An arginine on one of the target's helices stood out in this site, held by hydrogen bonds from both chains of the starting antibody Fv. The target was a bacterial cytoplasmic protein, possibly a single domain of it.

Target sequence: MFKDKTVAAEISALMLEIGAKLDNSVSLVQKSCDESELNTYRSAVGEIMGRMLIDIMNPIYKQHSELKPEQLS

Starting Fv: VH: EVQLVESGGGLVQPGGSLRLSCAASGFTFSDYDMNWVRQAPGKGLEWVSWITKDSDKIYYADSVKGRFTISRDNAKNSLSLQMNSLRDEDTAVYYCARAFTFLNLYLINVWGQGTTVTVSS VL: DIQMTQSPSSVSASVGDRVTITCRASQGINVHLAWYQQKPGKAPKFLIYAGVILVSGVPSRFSGSGSGTDFTLTISSLQPEDFATYYCLQSLRTPLTFGGGTKVEIK

Computed backbone of the complex, before any changes:
């Protein structure tokens, strides 16, 4: 996805920023809510972020492996 | 080198107690969630417990609730599992496992070599 | 709780064979599935996360596919060092749950 490395890098950075904000929201629910509410909320966030990772981010990293964050290595 | 080393396994009678320890090295322990996972002889893997990096939240498998207590000391880079009221079905190799969240994925990515607990009359 | 049903429970194959292992979740887990390899007397080794992404250093003959409830681990050309038991893990909901394992034996 995206032959142009500059575009790939900017979209990857955007996806990582969105991912970090969503991870922070799950952390808030984990700290402040019961296990049932966490499981429900994480499942909903999981649908959103699963699509981001598989359909956008992974295709970028297959073509531009140097952009892949260390956490996914 | 990232390492997890479990200790404290042994032979114990039913109804007894045992405390497992896991020493972590090669990474910033306080940045990671920790888990215990066990494996009975000839059986599959069973998740036992999860403790968050700051100990704010703790989760247990139903089979161990009320009997096992997970804890951590981030100053000493150690994870512990206090096991009380042990039963024959608690006989297993116990693994210490490191985890973190990234992009909503909970990644259990580093395991110790395990310590063996045998509960037998 | 989410049950993970893994099949087959064992498979016997020759070097060079394609081996397919399946894992089915009792409810949707999106992509929150990992695969682990465990050799006798050893700790599990992290192979695949998000159903499809290889951990760094894992040979390219390993691949994962699927999402939702049905997941597949494939070894495209079985090697002698691939003799092991393979486990799936869902980590979307507590309690975390493993599949029952698939033992791969080399003929």

Every structure and every effect on binding here was computed by a predictive model, and none was measured. Numbering runs sequentially along each chain. Antibody residues are marked VH or VL, and unmarked residues belong to the target.

## Candidate 1

VH T52L in CDR-H2 and VL N30I in CDR-L1 were together expected to enhance affinity. VH Leu52 rested against Gln30, which the threonine had only grazed. VL Ile30 gave up a hydrogen bond to Glu47 but lay along Ser43, Gly46 and Glu47. Broader packing probably helped, though neither edit was tested alone. Both were carried into the running best.

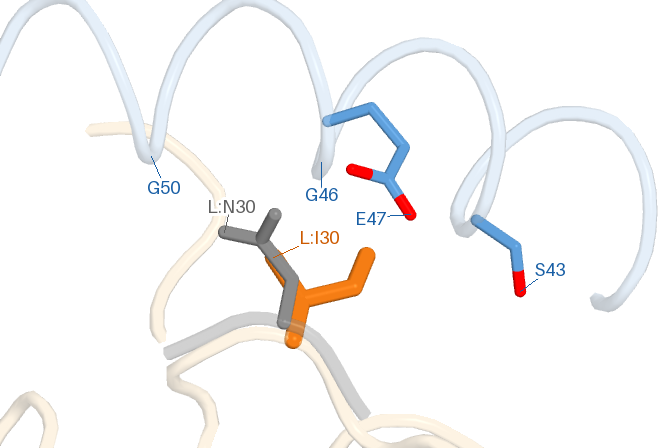
VL N30I beside Ser43, Gly46, Glu47 and Gly50, with the old side chain gray, the new one orange and target residues blue. These views use one predicted model apiece and draw its polar contacts as dashes; the text counts only contacts that most of the models share.

## Candidate 2

VL R93N in CDR-L3 was predicted to be neutral and was not kept. Asparagine still packed against Asn39 but lost the hydrogen bond to Ser43, suggesting that this bond contributed little.

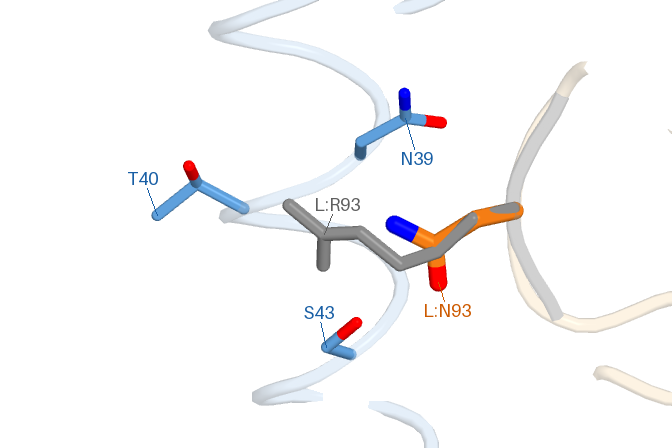
VL R93N near Asn39, Thr40 and Ser43.

## Candidate 3

With VH F102D and L105G in CDR-H3, predicted binding was far weaker. The VH Phe102 ring had covered Leu16, Pro69, Gln71 and Leu72, a largely nonpolar patch that aspartate abandoned. Glycine lost the contact with Leu53. The pose shifted, and VH Asn104 lost its backbone hydrogen bonds to Asp23 and Arg42. Removing both hydrophobic side chains probably unseated the loop.

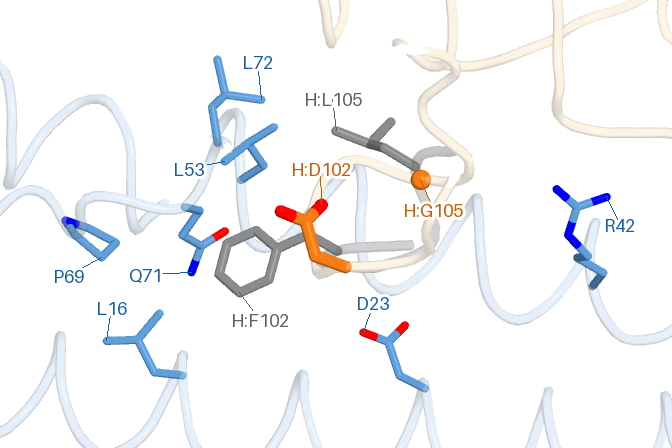
VH F102D and L105G with Leu16, Leu53, Pro69, Gln71 and Leu72.

## Candidate 4

VL I30F, I53P and L92D, one in each VL CDR, gave a poorer predicted binder. VL Phe30 reached Gly50 but left Ser43, while VL Asp92 kept the backbone bond to Arg42. VL Pro53 lost the isoleucine's packing against Leu53 and Asn58, and VL Tyr49 lost its bond to the Leu72 backbone. The proline was a plausible cause, but was not isolated.

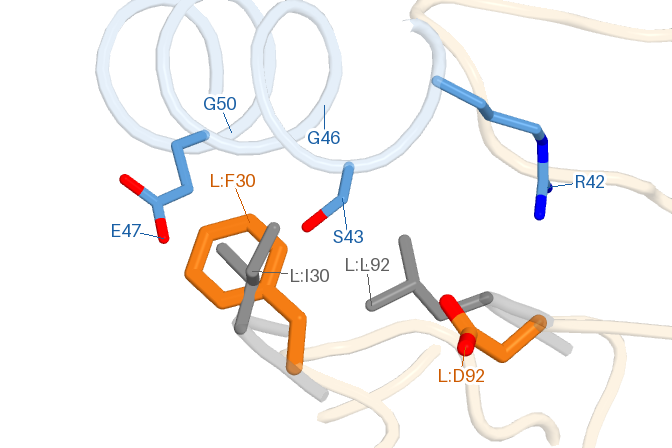
VL I30F and L92D beside Arg42, Ser43, Gly46, Glu47 and Gly50.

## Candidate 5

VH Y106I with VL Y49Q and S91D was predicted to be beneficial. In CDR-L3, VL Asp91 kept its backbone bond to Arg42 and added a salt bridge. In CDR-H3, VH Ile106 packed against the same arginine, which tyrosine had scarcely reached. The framework residue VL Gln49 preserved the packing and hydrogen bond at Leu72. Enclosing Arg42 and pairing its charge likely explained the gain, and all three edits entered the running best.

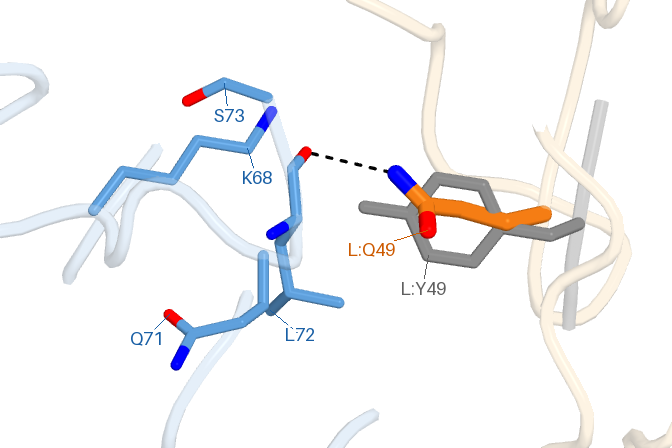
VL Y49Q near Lys68, Gln71, Leu72 and Ser73.

## Candidate 6

VH W50S and D54Y in CDR-H2 left predicted binding about the same and were not kept. Serine lost the tryptophan's contact with Gln30, and the salt bridges from VH Asp54 and VH Asp56 to Lys31 both disappeared. This part of the interface therefore seemed to bear little load.

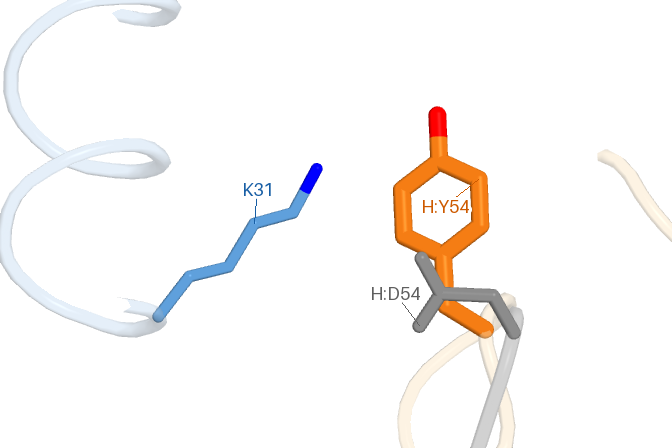
VH D54Y beside Lys31.

## Candidate 7

VH N104S and VL I53V were expected to reduce affinity. Serine retained the CDR-H3 backbone bonds to Asp23 and Arg42 but no longer reached Met49. Valine lost the snug fit against Leu53 and Asn58. Both side chains had become smaller, and either loss of packing could have mattered.

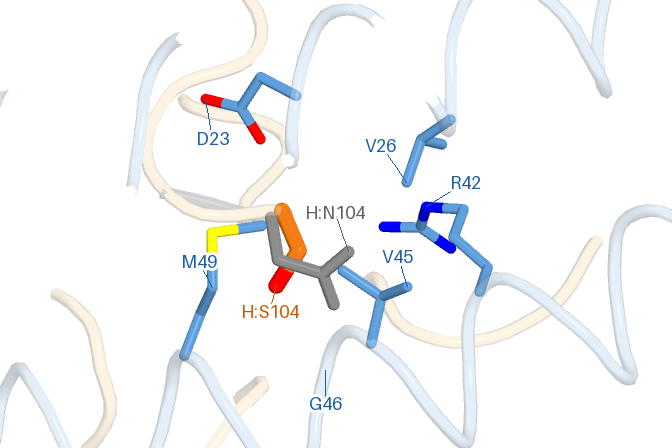
VH N104S among Asp23, Arg42, Val45 and Met49.

## Candidate 8

The candidate carrying VH F100W and T101N with VL R93K was expected to be a weaker binder. In CDR-H3, tryptophan added Glu70 to the Gln71 contact, while VH Asn101 made no lasting contact. VL Lys93 lost hydrogen bonds to Ser43 and the Asn39 backbone. The salt bridge from VL Asp91 to Arg42 also vanished, perhaps the costlier change, since replacing VL Arg93 had earlier been tolerated.

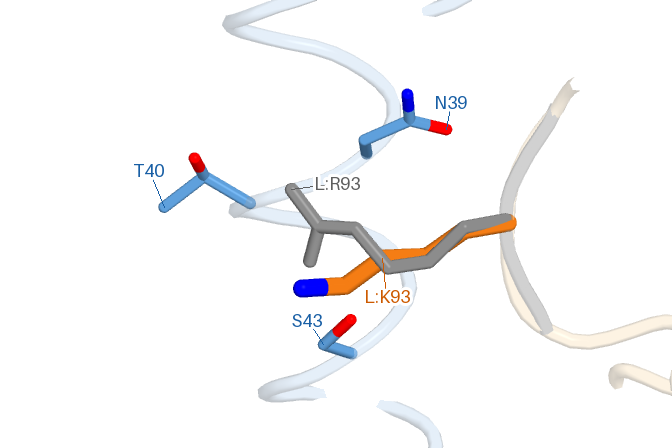
VL R93K near Asn39, Thr40 and Ser43.

## Candidate 9

VL V55L in CDR-L2 was predicted to be neutral. Leucine closed the gap to Ser73, but touching the target's last residue apparently added little. The running best kept its valine.

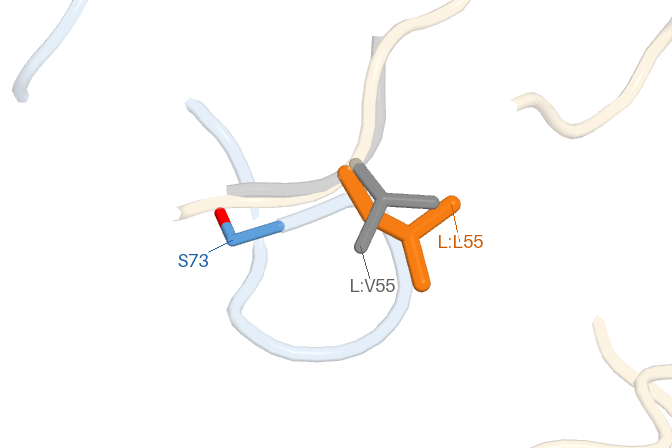
VL V55L beside Ser73.

## Candidate 10

After VH F100L and L103K with VL R93Q, predicted binding was weaker. VH Leu103 in CDR-H3 had sat against Gly19, Met49 and Met57. Lysine instead hydrogen-bonded to Ser27 and Gln30, and the pose moved, possibly because a charge suited the methionine patch poorly. VH Leu100 touched Leu72 as well as Gln71, and VL Gln93 kept only the packing against Asn39.

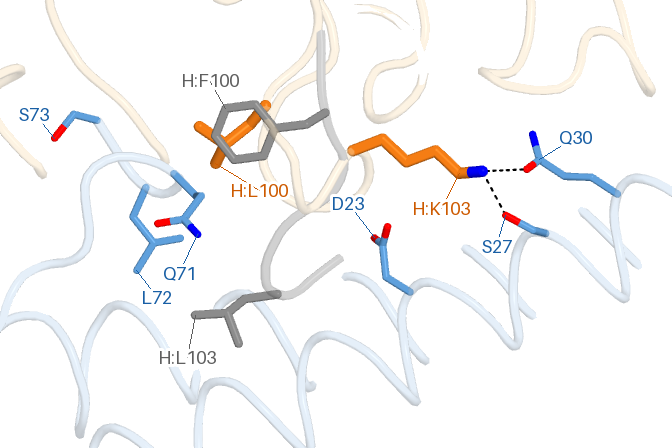
VH L103K and F100L with Asp23, Ser27, Gln30, Gln71 and Leu72, the old binder overlaid on the new pose.

## Candidate 11

VH N104T alone was predicted to be deleterious. Threonine kept the backbone bonds to Asp23 and Arg42 and the Met49 contact, and added packing against Val45 and Gly46. The contacts did not explain the decline, though a beta-branched residue may have strained the loop.

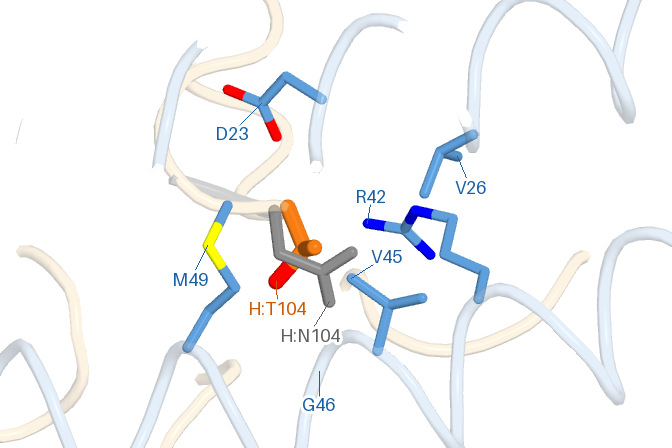
VH N104T among Asp23, Arg42, Val45, Gly46 and Met49.

## Candidate 12

VH F102E with VL I30M and L92R made a poorer predicted binder. Glutamate held on to Gln71 but lost Pro69 and Leu72. VL Met30 moved from Gly46 toward Gly50 and Arg51, and VL Arg92 gained a salt bridge to Glu47 and a bond to the Ser43 backbone. Losing the aromatic ring may have outweighed these additions.

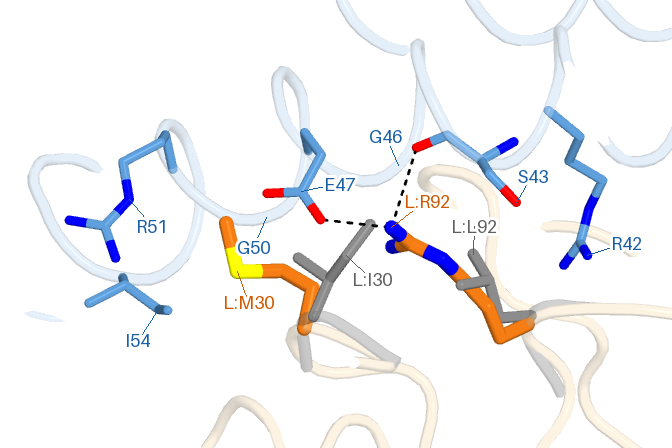
VL I30M and L92R near Arg42, Ser43, Glu47, Gly50 and Arg51.

## Candidate 13

VH L103Q was expected to leave affinity about unchanged and was not kept. Glutamine lost Gly19 but still lay against Met49 and Met57, with the backbone bond to Asp23 intact. Unlike lysine, this uncharged side chain stayed on the methionine patch.

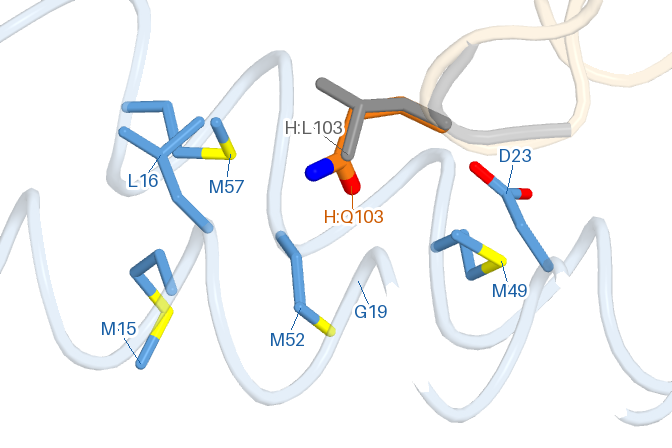
VH L103Q among Gly19, Asp23, Met49 and Met57.

## Candidate 14

VH L105D with VL D91I and L92N was expected to reduce affinity sharply. Both VL positions kept their backbone bonds to Arg42, but isoleucine could not form the salt bridge. VH Asp105 only brushed Arg42, so its charge may have lacked a good partner. VL Gln49 also lost its bond to Leu72. The individual costs could not be separated.

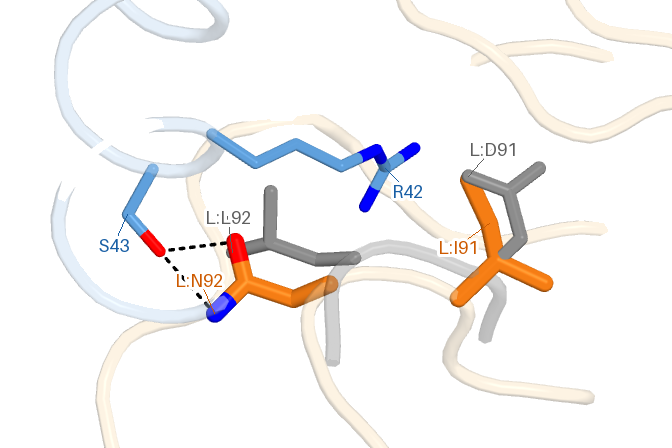
VL L92N and D91I beside Arg42 and Ser43.

## Candidate 15

With VH L103F alone, predicted binding was stronger. The ring retained the leucine's contacts with Gly19, Met49 and Met57 and extended to Leu16, Met52 and Leu53, while the backbone bond to Asp23 held. Flexible methionine side chains pack well around aromatic rings, and phenylalanine apparently filled a hollow that leucine had left partly empty. This became the running best.

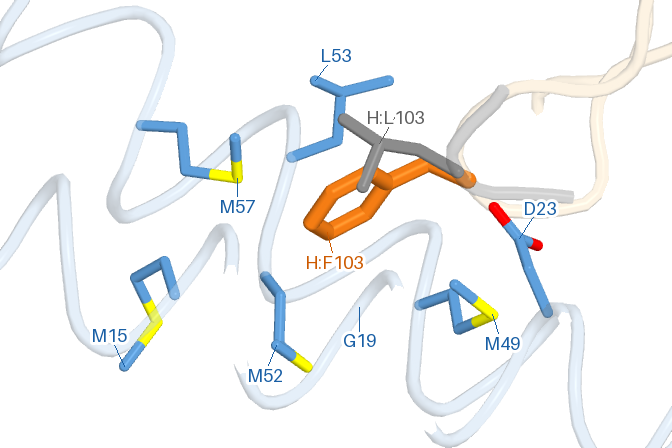
VH L103F among Gly19, Met49, Met52, Leu53 and Met57.

## Candidate 16

VH F102L, F103L and N104L produced a far poorer predicted binder. VH Leu102 kept only Leu72, and VH Leu103 lost Leu16 and Met52. VH Leu104 gained packing, including against Val26 and Val45, but could not make the asparagine's side-chain hydrogen bonds to Arg42. Hydrophobicity alone seemed no substitute for ring size and a well-placed amide.

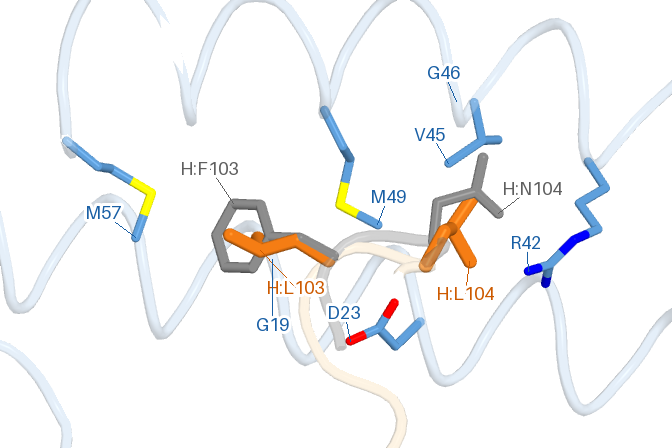
VH F103L and N104L with Gly19, Asp23, Arg42, Met49 and Met57.

## Candidate 17

VH N104G was predicted to be deleterious. The backbone bonds to Asp23 and Arg42 survived, but the side-chain bonds to Arg42 and the packing against Gly46 and Met49 were gone. Since threonine had also fallen short despite added packing, the position seemed to need asparagine's particular shape and polarity.

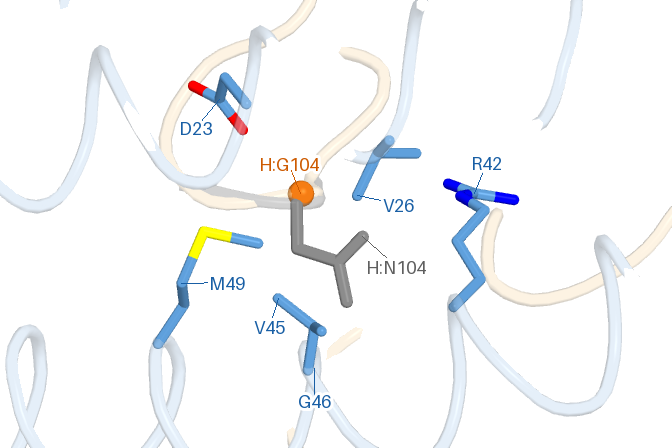
VH N104G among Asp23, Arg42, Gly46 and Met49.

## Candidate 18

VL V31I in CDR-L1 was predicted to be neutral and was not kept. Isoleucine added Gly50 to the existing Ile54 contact, while CDR-H2 lost contacts with Gln30, Lys31 and Cys33. These changes either offset each other or mattered little.

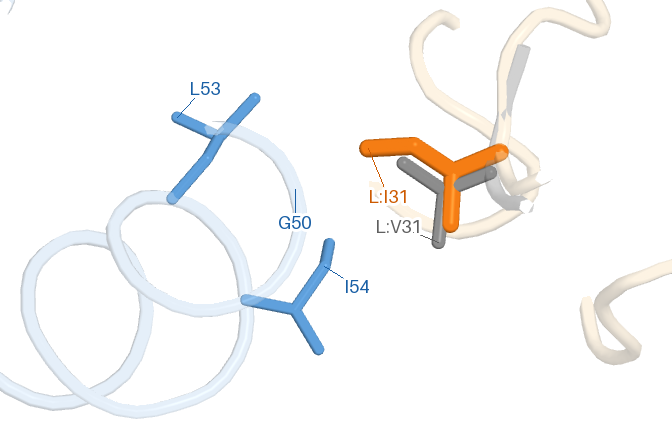
VL V31I beside Gly50, Leu53 and Ile54.

## The overall best

Candidate 15 was the best design and was expected to be a far stronger binder than the start. It carried VH T52L, L103F and Y106I with VL N30I, Y49Q and S91D.

Final Fv: VH: EVQLVESGGGLVQPGGSLRLSCAASGFTFSDYDMNWVRQAPGKGLEWVSWILKDSDKIYYADSVKGRFTISRDNAKNSLSLQMNSLRDEDTAVYYCARAFTFFNLILINVWGQGTTVTVSS VL: DIQMTQSPSSVSASVGDRVTITCRASQGIIVHLAWYQQKPGKAPKFLIQAGVILVSGVPSRFSGSGSGTDFTLTISSLQPEDFATYYCLQDLRTPLTFGGGTKVEIK

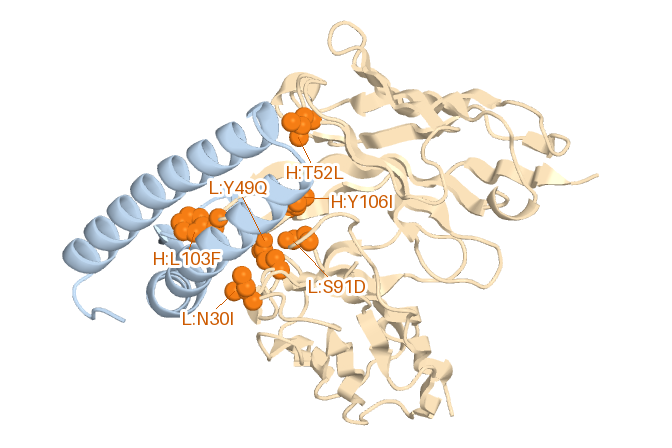
The final complex, with the target pale blue, the Fv pale orange and side chains that differ from the start as orange spheres.

## What the target wanted

The predictions favored an interface centered on CDR-H3. The clearest evidence, from single edits, supported an aromatic VH Phe103 in the methionine-lined hollow and the small amide of VH Asn104 beside Arg42. Combined edits pointed to an aromatic VH Phe102 over Leu16 and Leu72, an acidic VL Asp91 and aliphatic VH Ile106 around Arg42, and aliphatic packing from VL Ile30, VL Ile53 and VH Leu52.

The Lys31 salt bridges and VL Arg93 appeared dispensable, and slightly larger side chains at VL 31 and VL 55 brought no predicted gain. The predictions disfavored designs that put a charge at VH 102 or VH 103, replaced VH Asn104 or VH Leu105, shortened VL Ile53, or broke the salt bridge to Arg42.